The target is DNA-directed RNA polymerase subunit Rpo11.

Target sequence: MEMDILKDSKEEIEVEMESLTLVEILRVYLNKDSAVTFAAWKREHPTKKPILAVKTKGKSAKKALSDAVDAITKDLNKIEDDFKKLK

Starting minibinder sequence: NEGESEEERIERAFEEVAIKRLEKRALGEPVDPAEIIFEVALEIGRSPEERKRFIESLKKEFKELKEEHEGKQ

The structures and binding effects described here, however plausible, are computed predictions rather than measurements.

Q: Is changing binder Ala34 to Asn and Phe62 to Met a gain or a loss for binding?

A: A predicted loss, so the starting design remains the parent sequence. Asn34 trades alanine's contact with target Asp75 for a hydrogen bond to target Lys32. Met62 keeps target Leu22, Val69 and Ile72 but loses Ile25 and Leu26. Methionine may fill this hydrophobic patch less well than a ring, though either substitution could be responsible.

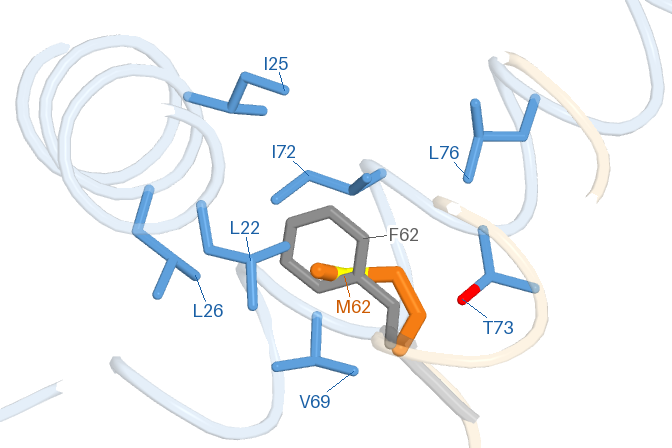
Phe62 to Met, with the old side chain gray, the new one orange, and target residues including Leu22, Ile25 and Leu26 blue. Only one of the repeated predictions is pictured each time, with dashes for its possible hydrogen bonds; the text follows the consensus of the predictions, so the two can differ.

Q: With Phe14 to Met and His69 to Leu, does the binder hold on any differently?

A: Not in the prediction, and neither is kept. Position 14 still touches target Thr21 but exchanges Ile25 for Glu24. Leu69 lies against target Met3 and Leu65, giving up histidine's hydrogen bond to the target Lys62 backbone. These trades may roughly cancel.

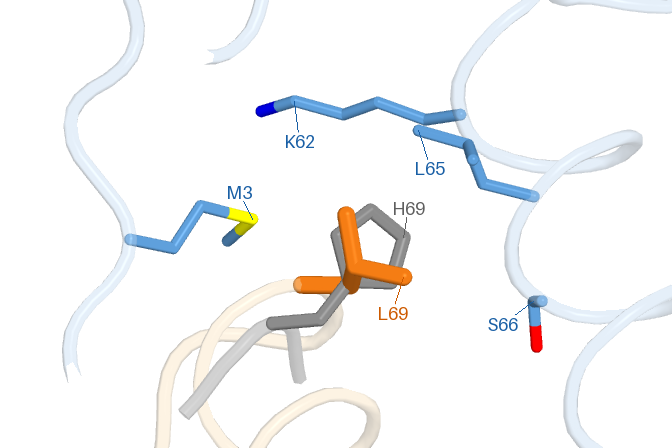
His69 to Leu beside target Met3, Lys62, Leu65 and Ser66.

Q: Do Glu11 to Met and Leu58 to Ala enhance affinity over the parent sequence?

A: No, predicted affinity falls sharply, and both are dropped. In the parent sequence, Glu11 forms a salt bridge with target Arg43, and Leu58 rests against target Ile25 and Leu76. Losing either could matter, but the variant cannot be placed reliably, so its contacts are unknown.

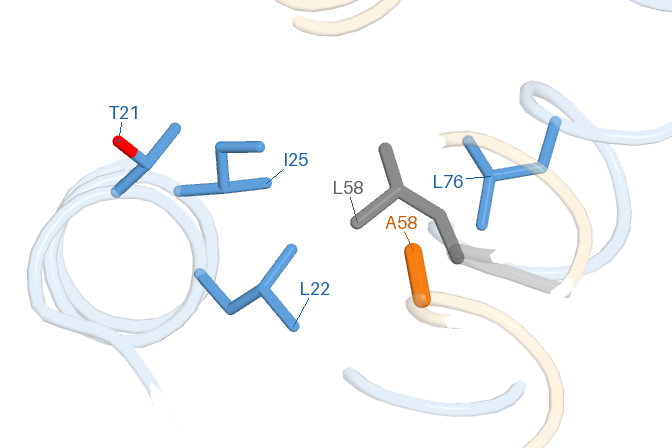
Leu58 to Ala near target Thr21, Leu22, Ile25 and Leu76.

Q: Is Arg21 to Ile worth pursuing for binding?

A: Yes, it is predicted to bind far better and becomes the parent sequence. Arg21, in the binder's first helix, has no lasting target contact, whereas Ile21 sits against target Glu24. Binder Phe14 gains a backbone hydrogen bond to target Thr21, which binder Val17 and Ala18 now touch, although some other contacts disappear. A compact hydrophobic side chain may let this helix settle more favorably.

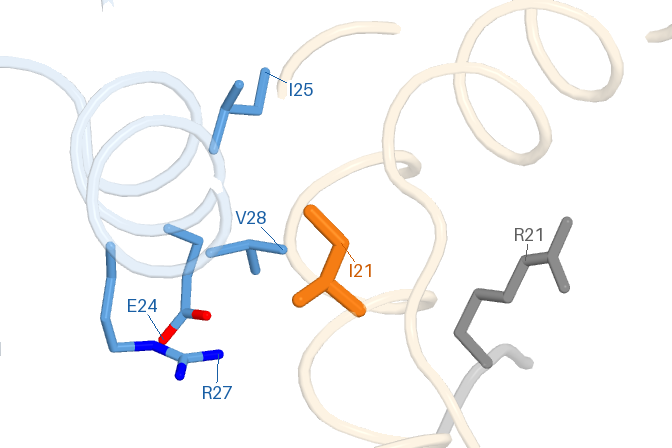
Arg21 to Ile near target Glu24, Ile25, Arg27 and Val28, with the old binder overlaid on the new pose.

Q: Would you call His69 to Tyr a gain or a loss?

A: A wash, as modelled, so histidine stays. Tyr69, late in the third helix, reaches target Ile5 but gives up hydrogen bonds to target Ser66 and the Lys62 backbone, perhaps an even exchange.

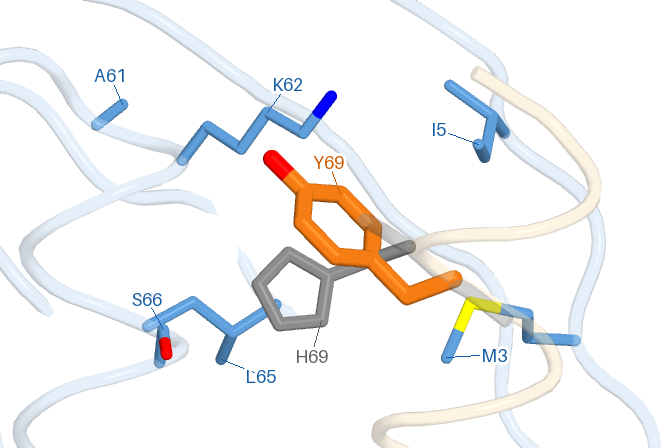
His69 to Tyr among target Met3, Ile5, Lys62 and Ser66.

Q: Does Ile55 to Lys alter the binder's hold?

A: Yes, its predicted hold is much weaker, and isoleucine stays. Ile55, in the third helix, nestles among target Leu76, Ile79, Glu80 and Phe83. No reliable binding arrangement emerges with lysine, plausibly because burying a charge in this largely hydrophobic patch is costly.

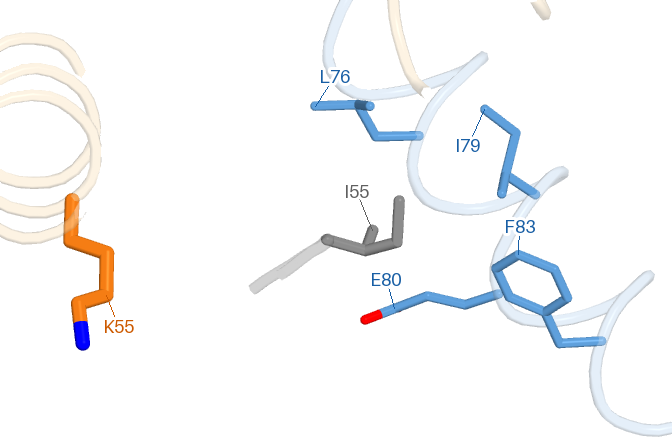
Ile55 to Lys near target Leu76, Ile79, Glu80 and Phe83, with the variant overlaid on the earlier pose.

Q: Does the variant with Glu61 to Arg and His69 to Leu show enhanced affinity?

A: Yes, computed affinity is enhanced, making this the parent sequence. Arg61 keeps the contact with target Leu22 and adds a salt bridge to target Glu2, which binder Leu65 and Glu68 also now engage. Leu69 loses histidine's hydrogen bonds but still touches target Met3, Lys62, Leu65 and Ser66. The new charge pair may help, but neither substitution is tested alone.

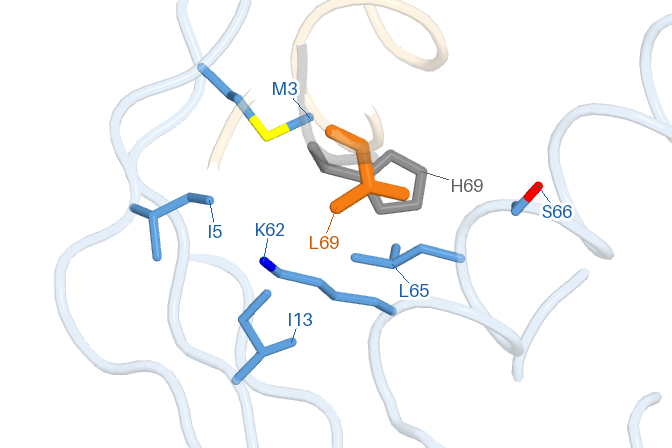
His69 to Leu beside target Met3, Lys62, Leu65 and Ser66.

Q: Is Phe38 to Tyr worth pursuing?

A: Not for binding, which is predicted to be unchanged, so the parent sequence stands. Both rings reach from the second helix to target Phe83, and tyrosine's added contact with target Ile79 brings no evident benefit.

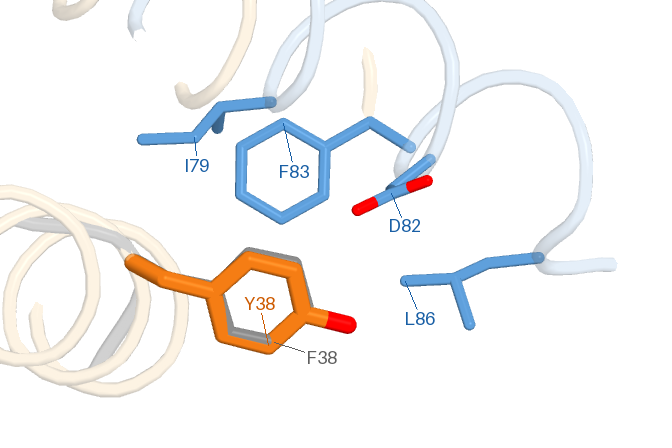
Phe38 to Tyr near target Ile79, Asp82, Phe83 and Leu86.

Q: Is Arg25 to Lys together with Phe38 to Tyr a gain or a loss?

A: Seemingly neither, by prediction, and the pair is set aside. Lys25, in the first helix, loses arginine's salt bridge to target Glu24, while Tyr38 again adds contact with target Ile79.

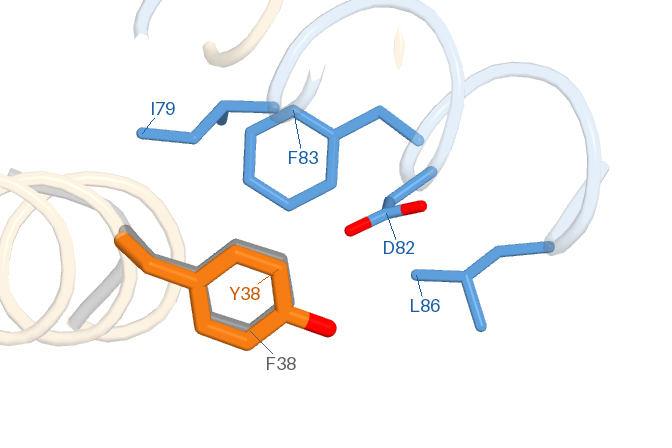
Phe38 to Tyr facing target Ile79, Asp82, Phe83 and Leu86.

Q: With Arg25 to Lys alone, does the binder hold on differently?

A: Not really; the modelled hold is the same, and arginine stays. Lysine remains near the like-charged target Arg27 and lacks the bridge to target Glu24, suggesting that this bridge contributes little.

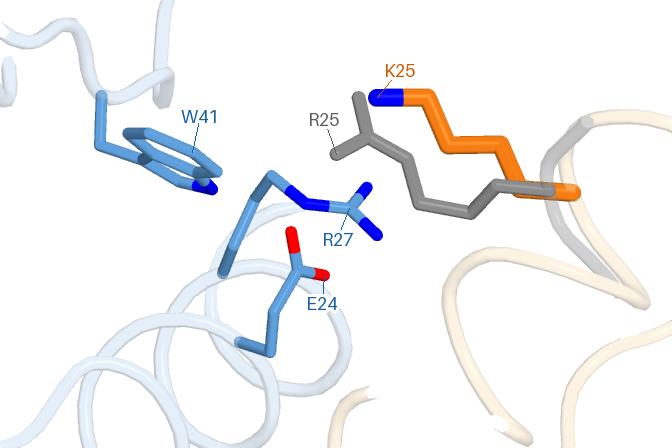
Arg25 to Lys near target Glu24, Arg27 and Trp41.

Q: Does combining Ile19 to Leu with Arg25 to Lys enhance affinity?

A: No, expected affinity is comparable, and neither is adopted. Position 19 makes no persistent target contact with either side chain, and Lys25 again forgoes the bridge to target Glu24.

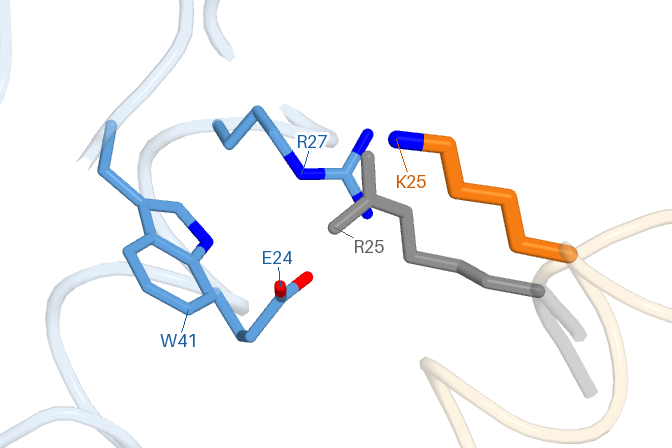
Arg25 to Lys beside target Glu24, Arg27 and Trp41.

Q: Is Glu43 to Lys worth taking further?

A: Not for binding; the prediction is unchanged, as is the parent sequence. Neither residue at this second-helix position engages the target, which probably explains why reversing the charge is tolerated.

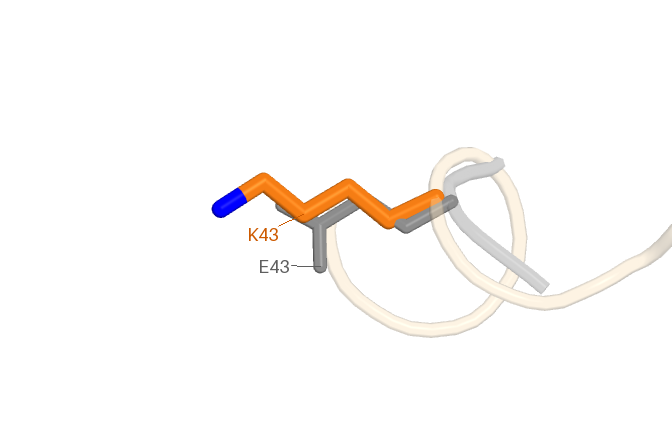
Glu43 to Lys, with no target residue close enough to draw.

Q: Do Ala34 to Asn and Phe38 to Val amount to a gain or a loss?

A: A computed loss, so both are discarded. Where alanine simply touches target Asp75, Asn34 hydrogen-bonds to it and to target Tyr29. Val38 keeps target Phe83 and adds Ile79. These added contacts do not explain the result, though burying a polar group or removing a ring may carry a cost.

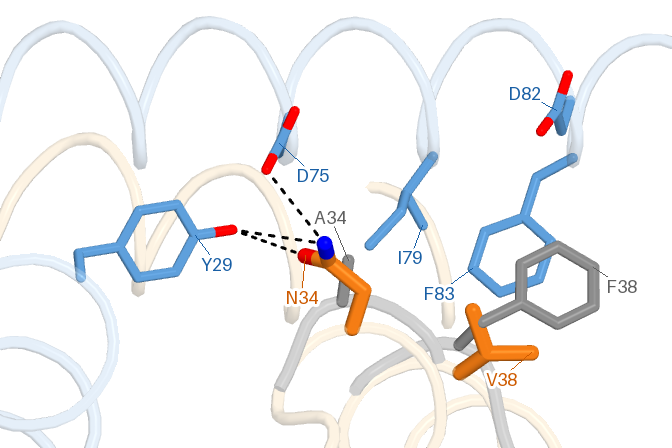
Ala34 to Asn and Phe38 to Val near target Tyr29, Asp75, Ile79 and Phe83.

Q: If we change Pro33 to Val, does the binder's grip differ?

A: Not really, as predicted here, so proline stays. Both residues, at the start of the second helix, touch target Ile25, Val28 and Tyr29, so a small nonpolar side chain seems sufficient.

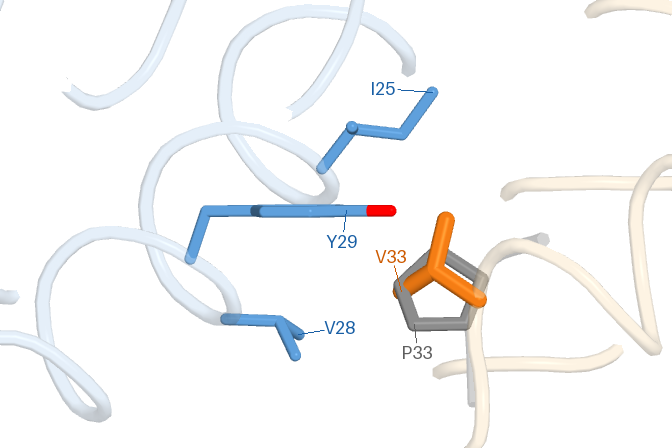
Pro33 to Val against target Ile25, Val28 and Tyr29.

Q: Do Glu15 to Thr and Ile21 to His improve on the parent sequence's affinity?

A: No, predicted affinity is greatly diminished, and neither is kept. Thr15 loses only a glancing contact with target Thr21, while His21 loses isoleucine's contact with target Glu24. The links that binder residues 14, 17 and 18 gained with Ile21 also vanish. This points toward position 21, although a role for Thr15 cannot be excluded.

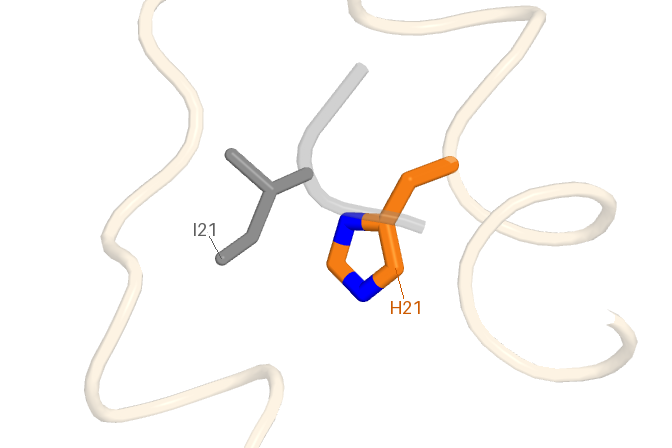
Ile21 to His, with the old binder overlaid on the new pose and no target residue close enough to draw.

Q: Is Ala34 to Ser with Arg61 to Tyr worth pursuing?

A: No, it is expected to bind worse, and the parent sequence stands. Ser34 touches target Asp75 as alanine does. Tyr61 keeps target Leu22 and gains Met1 but loses the salt bridge to Glu2. That loss is a plausible cause, though serine may contribute.

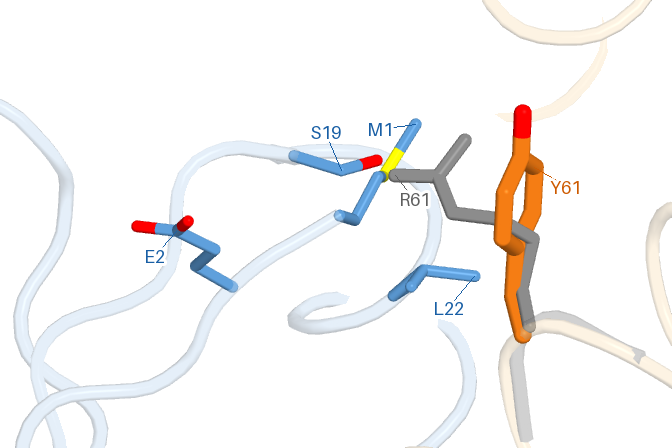
Arg61 to Tyr near target Met1, Glu2, Ser19 and Leu22.

Q: Is Arg25 to Glu with Phe38 to Tyr a gain or a loss, in your view?

A: A predicted wash, and neither is carried forward. Glu25 pairs with target Arg27 and sits near the like-charged target Glu24, mirroring arginine's arrangement, so either charge meets one attraction and one repulsion. Tyr38 again adds target Ile79.

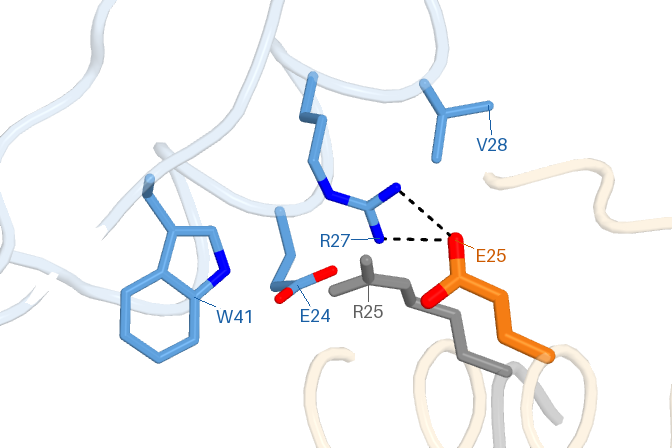
Arg25 to Glu near target Glu24, Arg27, Val28 and Trp41.

The best design overall carries Arg21 to Ile, Glu61 to Arg and His69 to Leu. Its interface is confidently modelled, and it is predicted to bind far better than the starting design.

Final sequence: NEGESEEERIERAFEEVAIKILEKRALGEPVDPAEIIFEVALEIGRSPEERKRFIESLKKRFKELKEELEGKQ

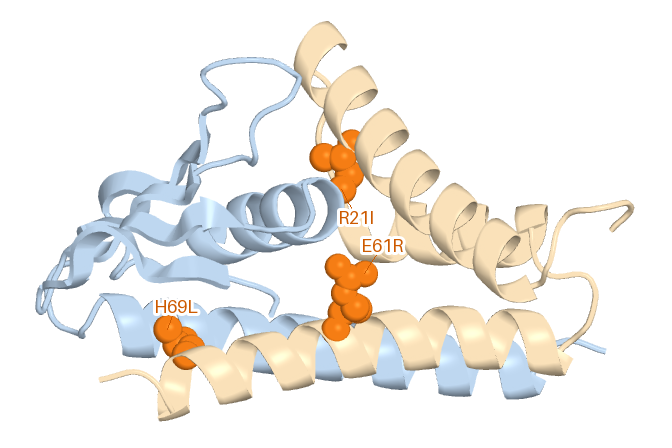
The whole final complex, with the target pale blue, the binder pale orange and the substituted side chains as orange spheres.

The predictions favor a hydrophobic binder face: Ile55 and Leu58 around target Leu76, Phe62 against target Leu22, Ile25 and Ile72, and an aromatic residue at 38 beside target Phe83. The clearest gain comes from isoleucine at binder position 21, which appears to seat the first helix against target Thr21 and Glu24. They also favor the combination of Arg61, paired with target Glu2, and Leu69 beside target Met3.

Binder positions 19, 25, 33 and 43 tolerate the substitutions tried. Lysine at 55 is the clearest thing to avoid. Less certainly, since the evidence comes from paired substitutions, the predictions argue against histidine at 21, polar replacements for Ala34, smaller side chains at 38, 58 or 62, and tyrosine at 61.